User: The target is a GNAT family acetyltransferase from the Terrabacteria group: MSELVVIREMQEKDILALDTQFVQQGWPSRQEILMNYLEEQLVKQRTVFVAEKKATLLGYVTLLPLAKEGPFKNLYPEIADFNVFLPFQKQGVGRLLLNRAENVAKSYADTVSLGVGLHPGYGAAQRLYIKQGYVPDGSGVWFQNKQLKPNERCVNDDELVLYLSKKL

The starting nanobody, numbered sequentially along its chain, is: QVKLEESGGGLVQAGGSLRLSCAASGRTDSINLMGWFRQTPGKERELVAAIIISRNRIHYADSVKGRFTISRDNAKSTVYLQMNSLKPEDTAVYYCAAHLADESGKYWGPGTQVTVSS

Predicted starting complex, target first:
């Protein structure tokens, strides 16, 4: 048996296993979302990378060939929906997933982008992205896919986003 | 294993029409996707049109919506691409693709050249 973490593309059989990890942690089922991702992967509109160790799925991340929203819309590929399951956090899995997505993006682009939330649940992701060389784009925060103006009201939920990029 | 064979490519003037066919043989009962991708020199293969069979979902590239129609003959494991209002920008090698639900990659046909002259 391999003791190494393997990063590979998601297969249909992975969807039940990934969804089980979400439900076991008390998180909402993502089965429909993961099926949509598989469909997009089949038509080359998204790639999904999974992290696997001893047939256990540790996490996943997706890569869009071009960002669909935010300041990098239609400019750069985007890393999105980055998840490492709770039992496997702080073991370098996130870095491995990011490195793979970056390496794939490098084959066709000079820059890769991402968005990160601002509430405390995103703190670890923010730190990881900065350590990996991501830099804010300077447009400030975005809310519900629109740039937020000074003094404009918002909700500090998952739709309040800071966008970053990294030269590959 | 799945084997794919395209037909129907060729030379056509701008504004004209072509119909591509792709027949699959082998493990056709396991096919979850059939469709077309195209490639010009120096670029990656890009989506043209595809059918996700298990979900009865059709995808088109934005550049071909309204001009191209993909259809499927379930009984023959064959897909068709009706290409209308062709433009010089549609010039490419068109590849039939199929994906099996239990595999990670795609099977590809040998490709058929479509050339649209101005």
């Amino acid at each position: 048996m391999s003791e190494l973490v393997v990063i590979r593309e998601m297969q249909e059989k992975d969807i039940l296993a990934l969804d089980t990890q979400f439900v076991q942690q008390g998180w909402p089922s993502r089965q429909e979302i993961l099926m949509n991702y598989l469909e997009e992967q089949l038509v080359k509109q998204r790639t999904v990378f999974v992290a696997e160790k001893k047939a256990t799925l540790l996490g996943y991340v997706t890569l869009l060939p071009l960002a669909k929203e935010g300041p990098f819309k239609n400019l750069y590929p985007e890393i999105a929906d980055f998840n490492v399951f709770l039992p496997f956090q702080k073991q370098g899995v996130g870095r491995l997933l990011l490195n793979r997505a970056e390496n794939v993006a490098k084959s066709y682009a000079d820059t890769v982008s991402l968005g990160v939330g601002l509430h405390p649940g995103y703190g670890a992701a923010q730190r990881l992205y900065i350590k990996q060389g991501y830099v804010p784009d300077g447009s400030g925060v975005w809310f519900q896919n629109k740039q937020l103006k000074p003094n404009e009201r918002c909700v500090n939920d998952d739709e309040l986003v800071l966008y970053l990029s990294k030269k590959l | 294993q799945v084997k794919l064979e395209e037909s129907g490519g060729g030379l056509v003037q701008a504004g004209g029409s072509l119909r591509l066919s792709c027949a699959a043989s082998g493990r056709t009962d396991s096919i979850n996707l059939m469709g077309w991708f195209r490639q010009t020199p120096g670029k990656e293969r890009e989506l043209v049109a595809a059918i996700i069979i298990s979900r009865n979902r059709i995808h088109y590239a934005d550049s071909v919506k309204g001009r191209f129609t993909i259809s499927r003959d379930n009984a023959k494991s064959t897909v068709y691409l009706q290409m209308n209002s062709l433009k010089p920008e549609d010039t490419a090698v068109y590849y039939c693709a199929a994906h099996l639900a239990d595999e990670s990659g795609k099977y590809w046909g040998p490709g058929t050249q479509v050339t649209v002259s101005s």

Expert: The structures and binding changes all reflect computed predictions of each variant's interface, not measurements.

User: In which direction does R55H + K106F in the binder push binding?

Expert: Sharply downward, by prediction. R55 in CDR2 forms salt bridges with target E32 and E39, while K106 in CDR3 hydrogen-bonds to the backbone of target L42. Histidine is shorter and mostly neutral, and phenylalanine's side chain cannot donate that bond. Either loss could matter, but the candidate cannot be placed reliably. The start remains the working design.

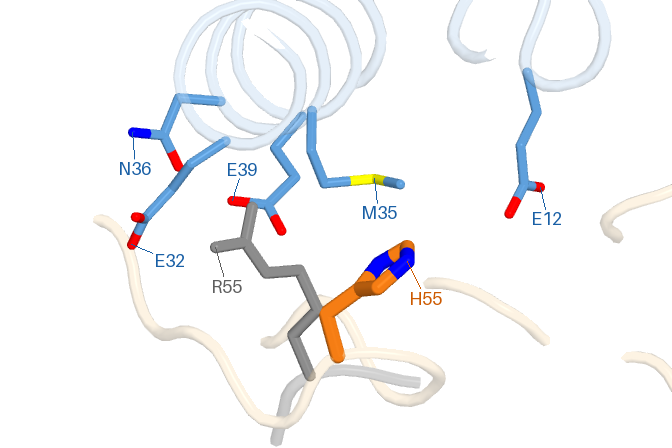
R55H near target E32, N36 and E39, with the old side chain gray, the new one orange and target residues blue. Each close-up shows one of several predicted models, with close polar atoms joined by dashes; only those that persist from model to model count as bonds in the text.

User: Might the A101I + K106S candidate be expected to bind more poorly?

Expert: Yes, poorer binding is expected. In CDR3, A101 only grazes target E12, whereas K106 rests against target L42 and bonds to its backbone. Serine may be too short to do likewise, though the new contacts are uncertain.

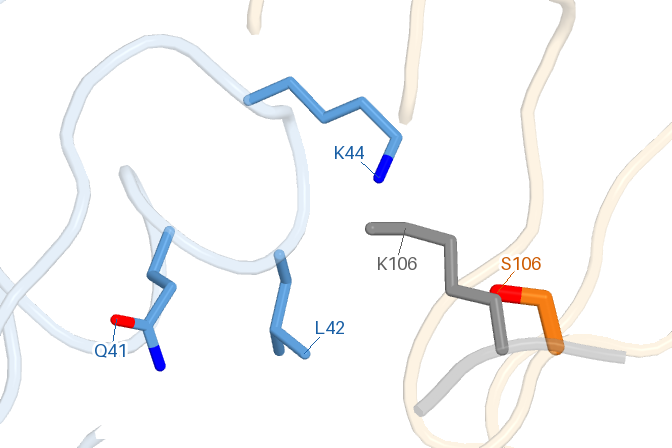
K106S beside target Q41, L42 and K44.

User: How does L33F + K106L change affinity?

Expert: It probably lowers it. L33 in CDR1 and K106 both lie against target L42. The replacements could offer nonpolar contact, but leucine gives up lysine's hydrogen bond. With no dependable structure, neither edit can be singled out, and the start stays.

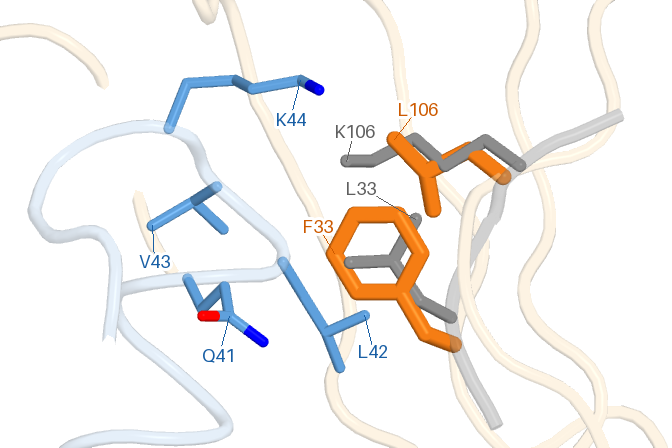
L33F + K106L around target L42 and V43.

User: I'm curious whether L33F + I52F leaves the target bound more firmly than the working design does.

Expert: Yes, far more firmly in the prediction. F33 keeps the contact with target L42. In CDR2, I52 meets only target E39, but F52 also reaches L42 and V43, suggesting that a broad ring covers this nonpolar stretch of helix better.

Elsewhere, binder N32, S54 and the A101 backbone gain hydrogen bonds to target E12, while binder F37 and H59 lose contact with target K44 and V43, respectively. The edits share the credit, and both enter the working design.

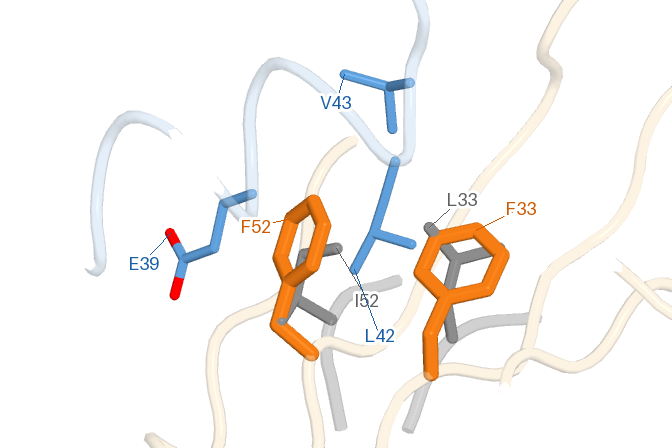
L33F + I52F with target E39, L42 and V43.

User: What happens to binding when the binder carries N32R + E103N?

Expert: It probably deteriorates. In CDR1, R32 replaces a hydrogen bond to target E12 with a salt bridge. In CDR3, N103 gives up a faint touch on target Q11. Binder S54 and A101 lose their bonds to E12, and F33 leaves target L42, so the new salt bridge may not repay the disturbance around it. Neither edit is kept.

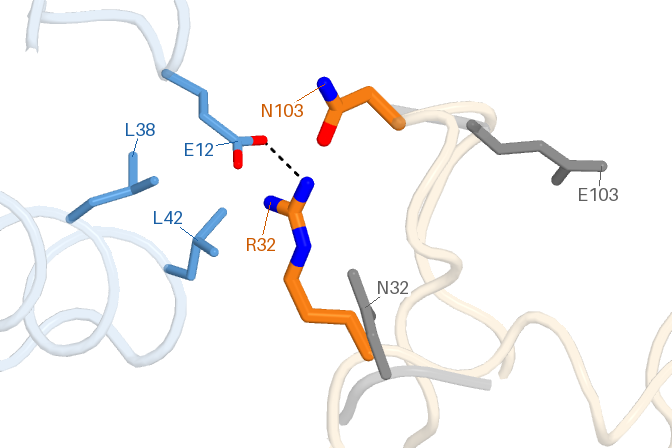
N32R + E103N near target E12, L38 and L42, with the old binder overlaid on the new placement.

User: How does A101R + K106L stack up against the working design?

Expert: Far behind it in predicted binding. R101 forms a salt bridge with target E12 but loses alanine's backbone-to-backbone bond there. L106 cannot make lysine's bond to target L42 and scarcely reaches it. Binder S54 and D102 also lose hydrogen bonds, to target E12 and Q11. Again, a charge pair seems a poor trade for a hydrogen-bond network.

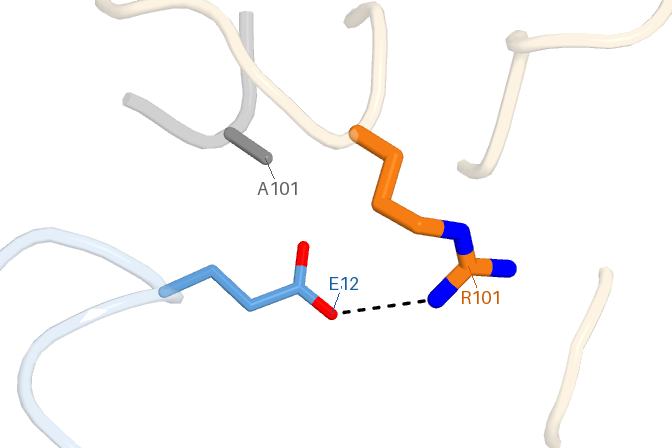
A101R beside target E12.

User: In which direction does S54D + D102E push binding?

Expert: Steeply downward, as modelled. S54 in CDR2 hydrogen-bonds to target E12, so aspartate there could bring like charges together. D102 in CDR3 has a backbone hydrogen bond with target Q11 and leans on K13, a fit that longer glutamate might upset. Both ideas are inferences, since the new arrangement is unresolved.

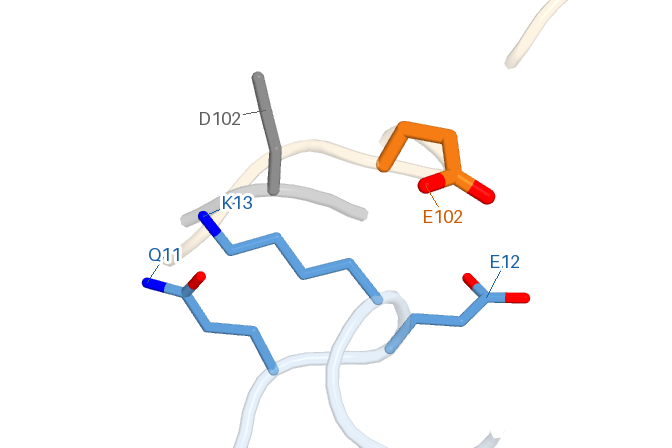
D102E near target Q11, E12 and K13.

User: Might the H99V candidate be expected to bind more poorly?

Expert: No, it is expected to bind better. Both residues at this CDR3 position contact target L42, and compact, nonpolar valine plausibly suits leucine better than polar histidine does. Binder N32 and S104 now settle against target E12 and E9, respectively, while K106 loses its packing against L42 but keeps its hydrogen bond. H99V joins the working design.

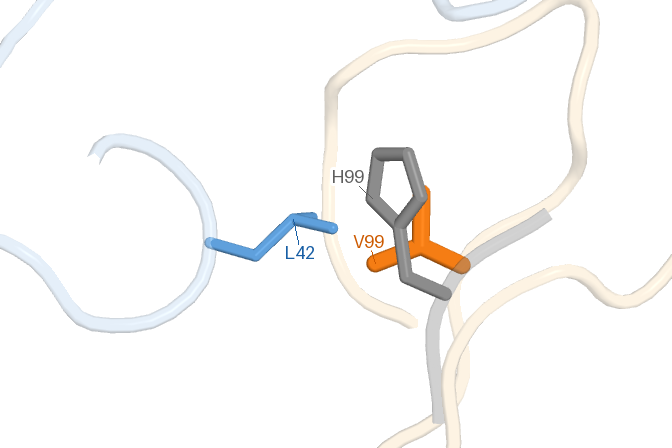
H99V beside target L42.

User: How does E103H change affinity?

Expert: It probably lowers it greatly. Binder E103 only brushes target Q11, and the candidate has no trustworthy placement, so the contacts do not explain this. E103 stays.

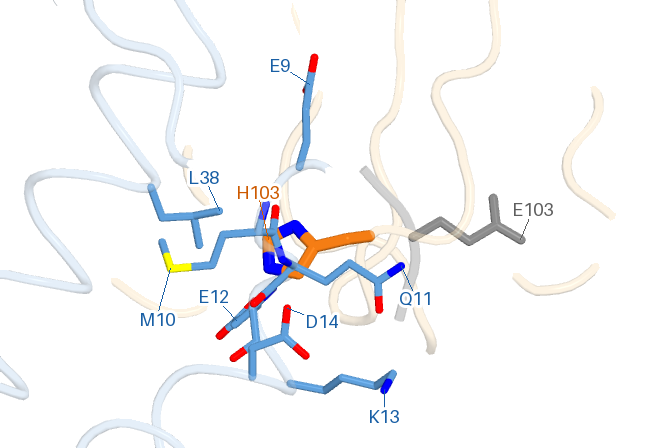
E103H overlaid on the earlier design's placement, near target Q11, E12 and K13.

User: Does R55H + S104A leave the target bound more firmly than the working design does?

Expert: No, much less firmly, according to the prediction. Binder R55 pairs with target E32 and E39, bonds to N36 and lies along M35, which histidine is unlikely to match. S104 in CDR3 touches target E9. Where the replacements sit is unclear, but R55H is now common to two large setbacks.

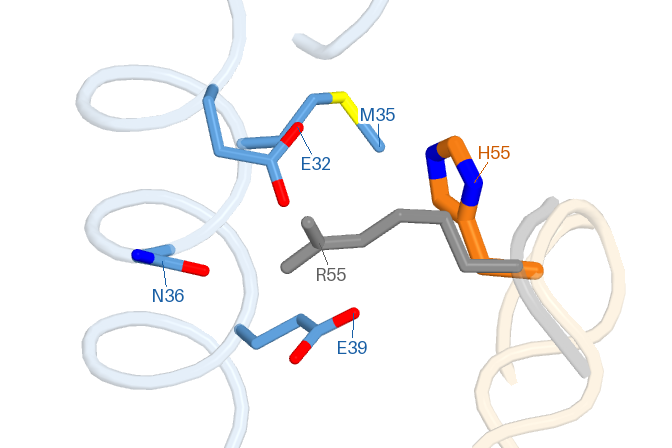
R55H superimposed on the earlier design's placement, with target E32, M35, N36 and E39.

User: What happens to binding with R55S + S104F?

Expert: It probably deteriorates badly. Serine lacks arginine's reach and charge for target E32 and E39, and phenylalanine may crowd the spot where S104 meets target E9. No reliable complex emerges to confirm either idea.

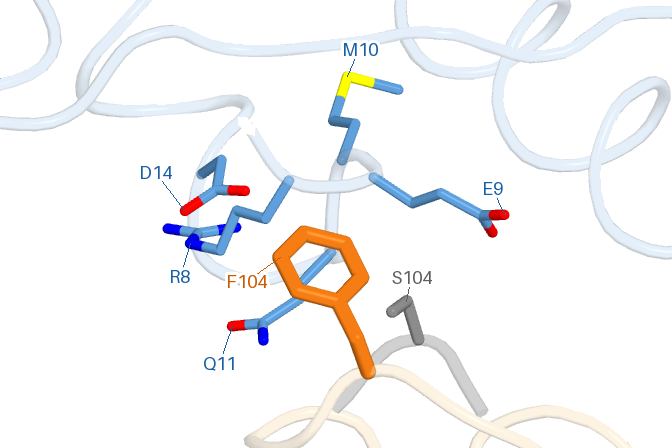
S104F laid over the earlier design's placement, near target E9, M10 and Q11.

User: How does N32S + G105D stack up against the working design?

Expert: Ahead of it in predicted binding. S32 keeps the hydrogen bond to target E12 without asparagine's additional packing. Position 105 in CDR3 has no lasting target contact before or after, and binder R57 loses packing against target E39 while retaining its salt bridge. These contacts do not account for the gain or show which edit supplies it. Both are carried forward.

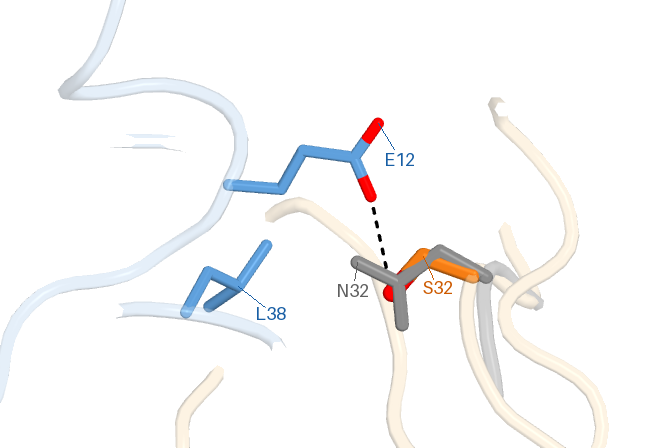
N32S with target E12 and L38.

User: In which direction does R55Y + S104I push binding?

Expert: Far downward, in the computed comparison. Y55 lies against target E12, I15, Q31 and M35, but lacks arginine's salt bridge to E39 and bond to N36. I104 presses on target E9, which serine only skims.

The binder shifts, with R57 gaining target E32 and M35, F52 leaving target V43, and A101 losing its hold on target E12. The added contacts apparently cannot replace the lost ones.

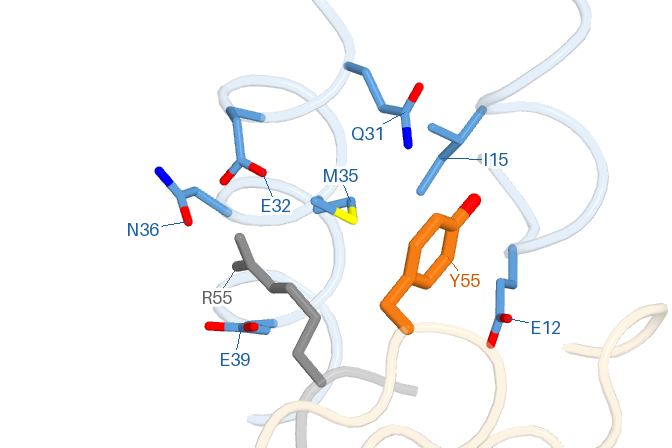
R55Y among target E12, I15, Q31, M35, N36 and E39.

User: Might V99T + D102F be expected to bind more poorly?

Expert: Yes, much poorer binding is expected. Threonine resembles valine in shape but would bring a hydroxyl to nonpolar target L42. D102F removes a negative charge beside target K13 and adds bulk near the bond to Q11. Either might hurt, though the resulting geometry is uncertain.

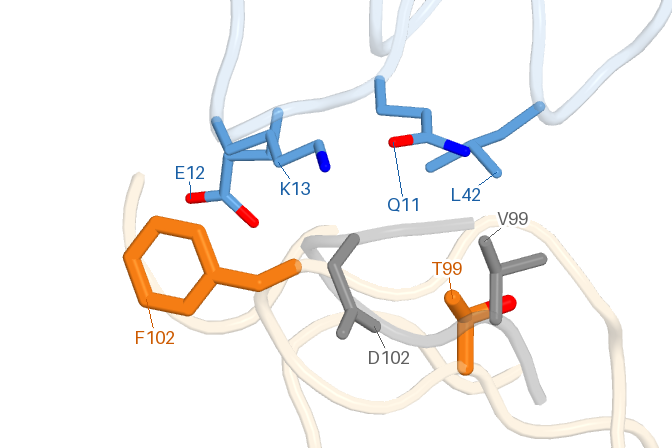
V99T + D102F with target Q11, K13 and L42.

User: How does S104T + K106E change affinity?

Expert: It probably lowers it substantially. T104 turns a glancing touch on target E9 into closer contact. E106 gains a salt bridge to target K44 but forfeits lysine's bond to the target L42 backbone. Every candidate replacing K106 fares worse, which suggests that bond matters, although each carries a second edit.

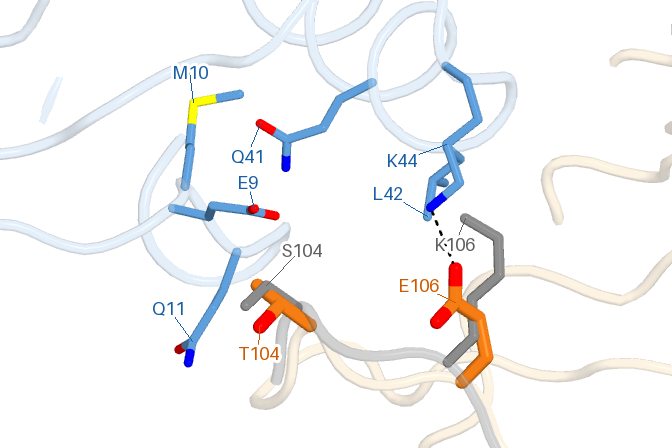
S104T + K106E near target E9, L42 and K44.

User: Which design comes out best overall?

Expert: The one carrying N32S + L33F + I52F + H99V + G105D, which has a confidently modelled interface and is predicted to bind far better than the start. Its sequence is: QVKLEESGGGLVQAGGSLRLSCAASGRTDSISFMGWFRQTPGKERELVAAIFISRNRIHYADSVKGRFTISRDNAKSTVYLQMNSLKPEDTAVYYCAAVLADESDKYWGPGTQVTVSS

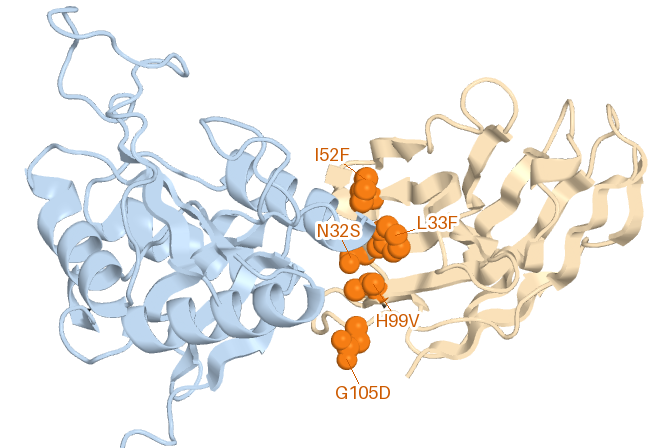
The final complex, with the target pale blue, the binder pale orange and side chains that differ from the start as orange spheres.

User: What does this target want from a binder?

Expert: The predictions favor nonpolar cover over target L42 and V43, supplied by aromatic rings at binder positions 33 and 52, compact valine at 99 and framework L47. Beside that patch, they favor long, positive side chains: binder R55 and R57 for target E39, and K106 for the target L42 backbone.

Around target Q11 to K13, they favor small residues and hydrogen bonds, through the hydroxyls of binder S32 and S54 and backbone bonds at A101 and D102. Binder E103 is worth keeping and D105 is accommodated, though contacts explain neither.

They argue against replacing R55 or K106, and against arginine at 32 or 101, an acid at 54, a polar group at 99 or more bulk at 102, with the caution that these lessons come from paired edits. Above all, they disfavor gaining a salt bridge at the expense of existing hydrogen bonds.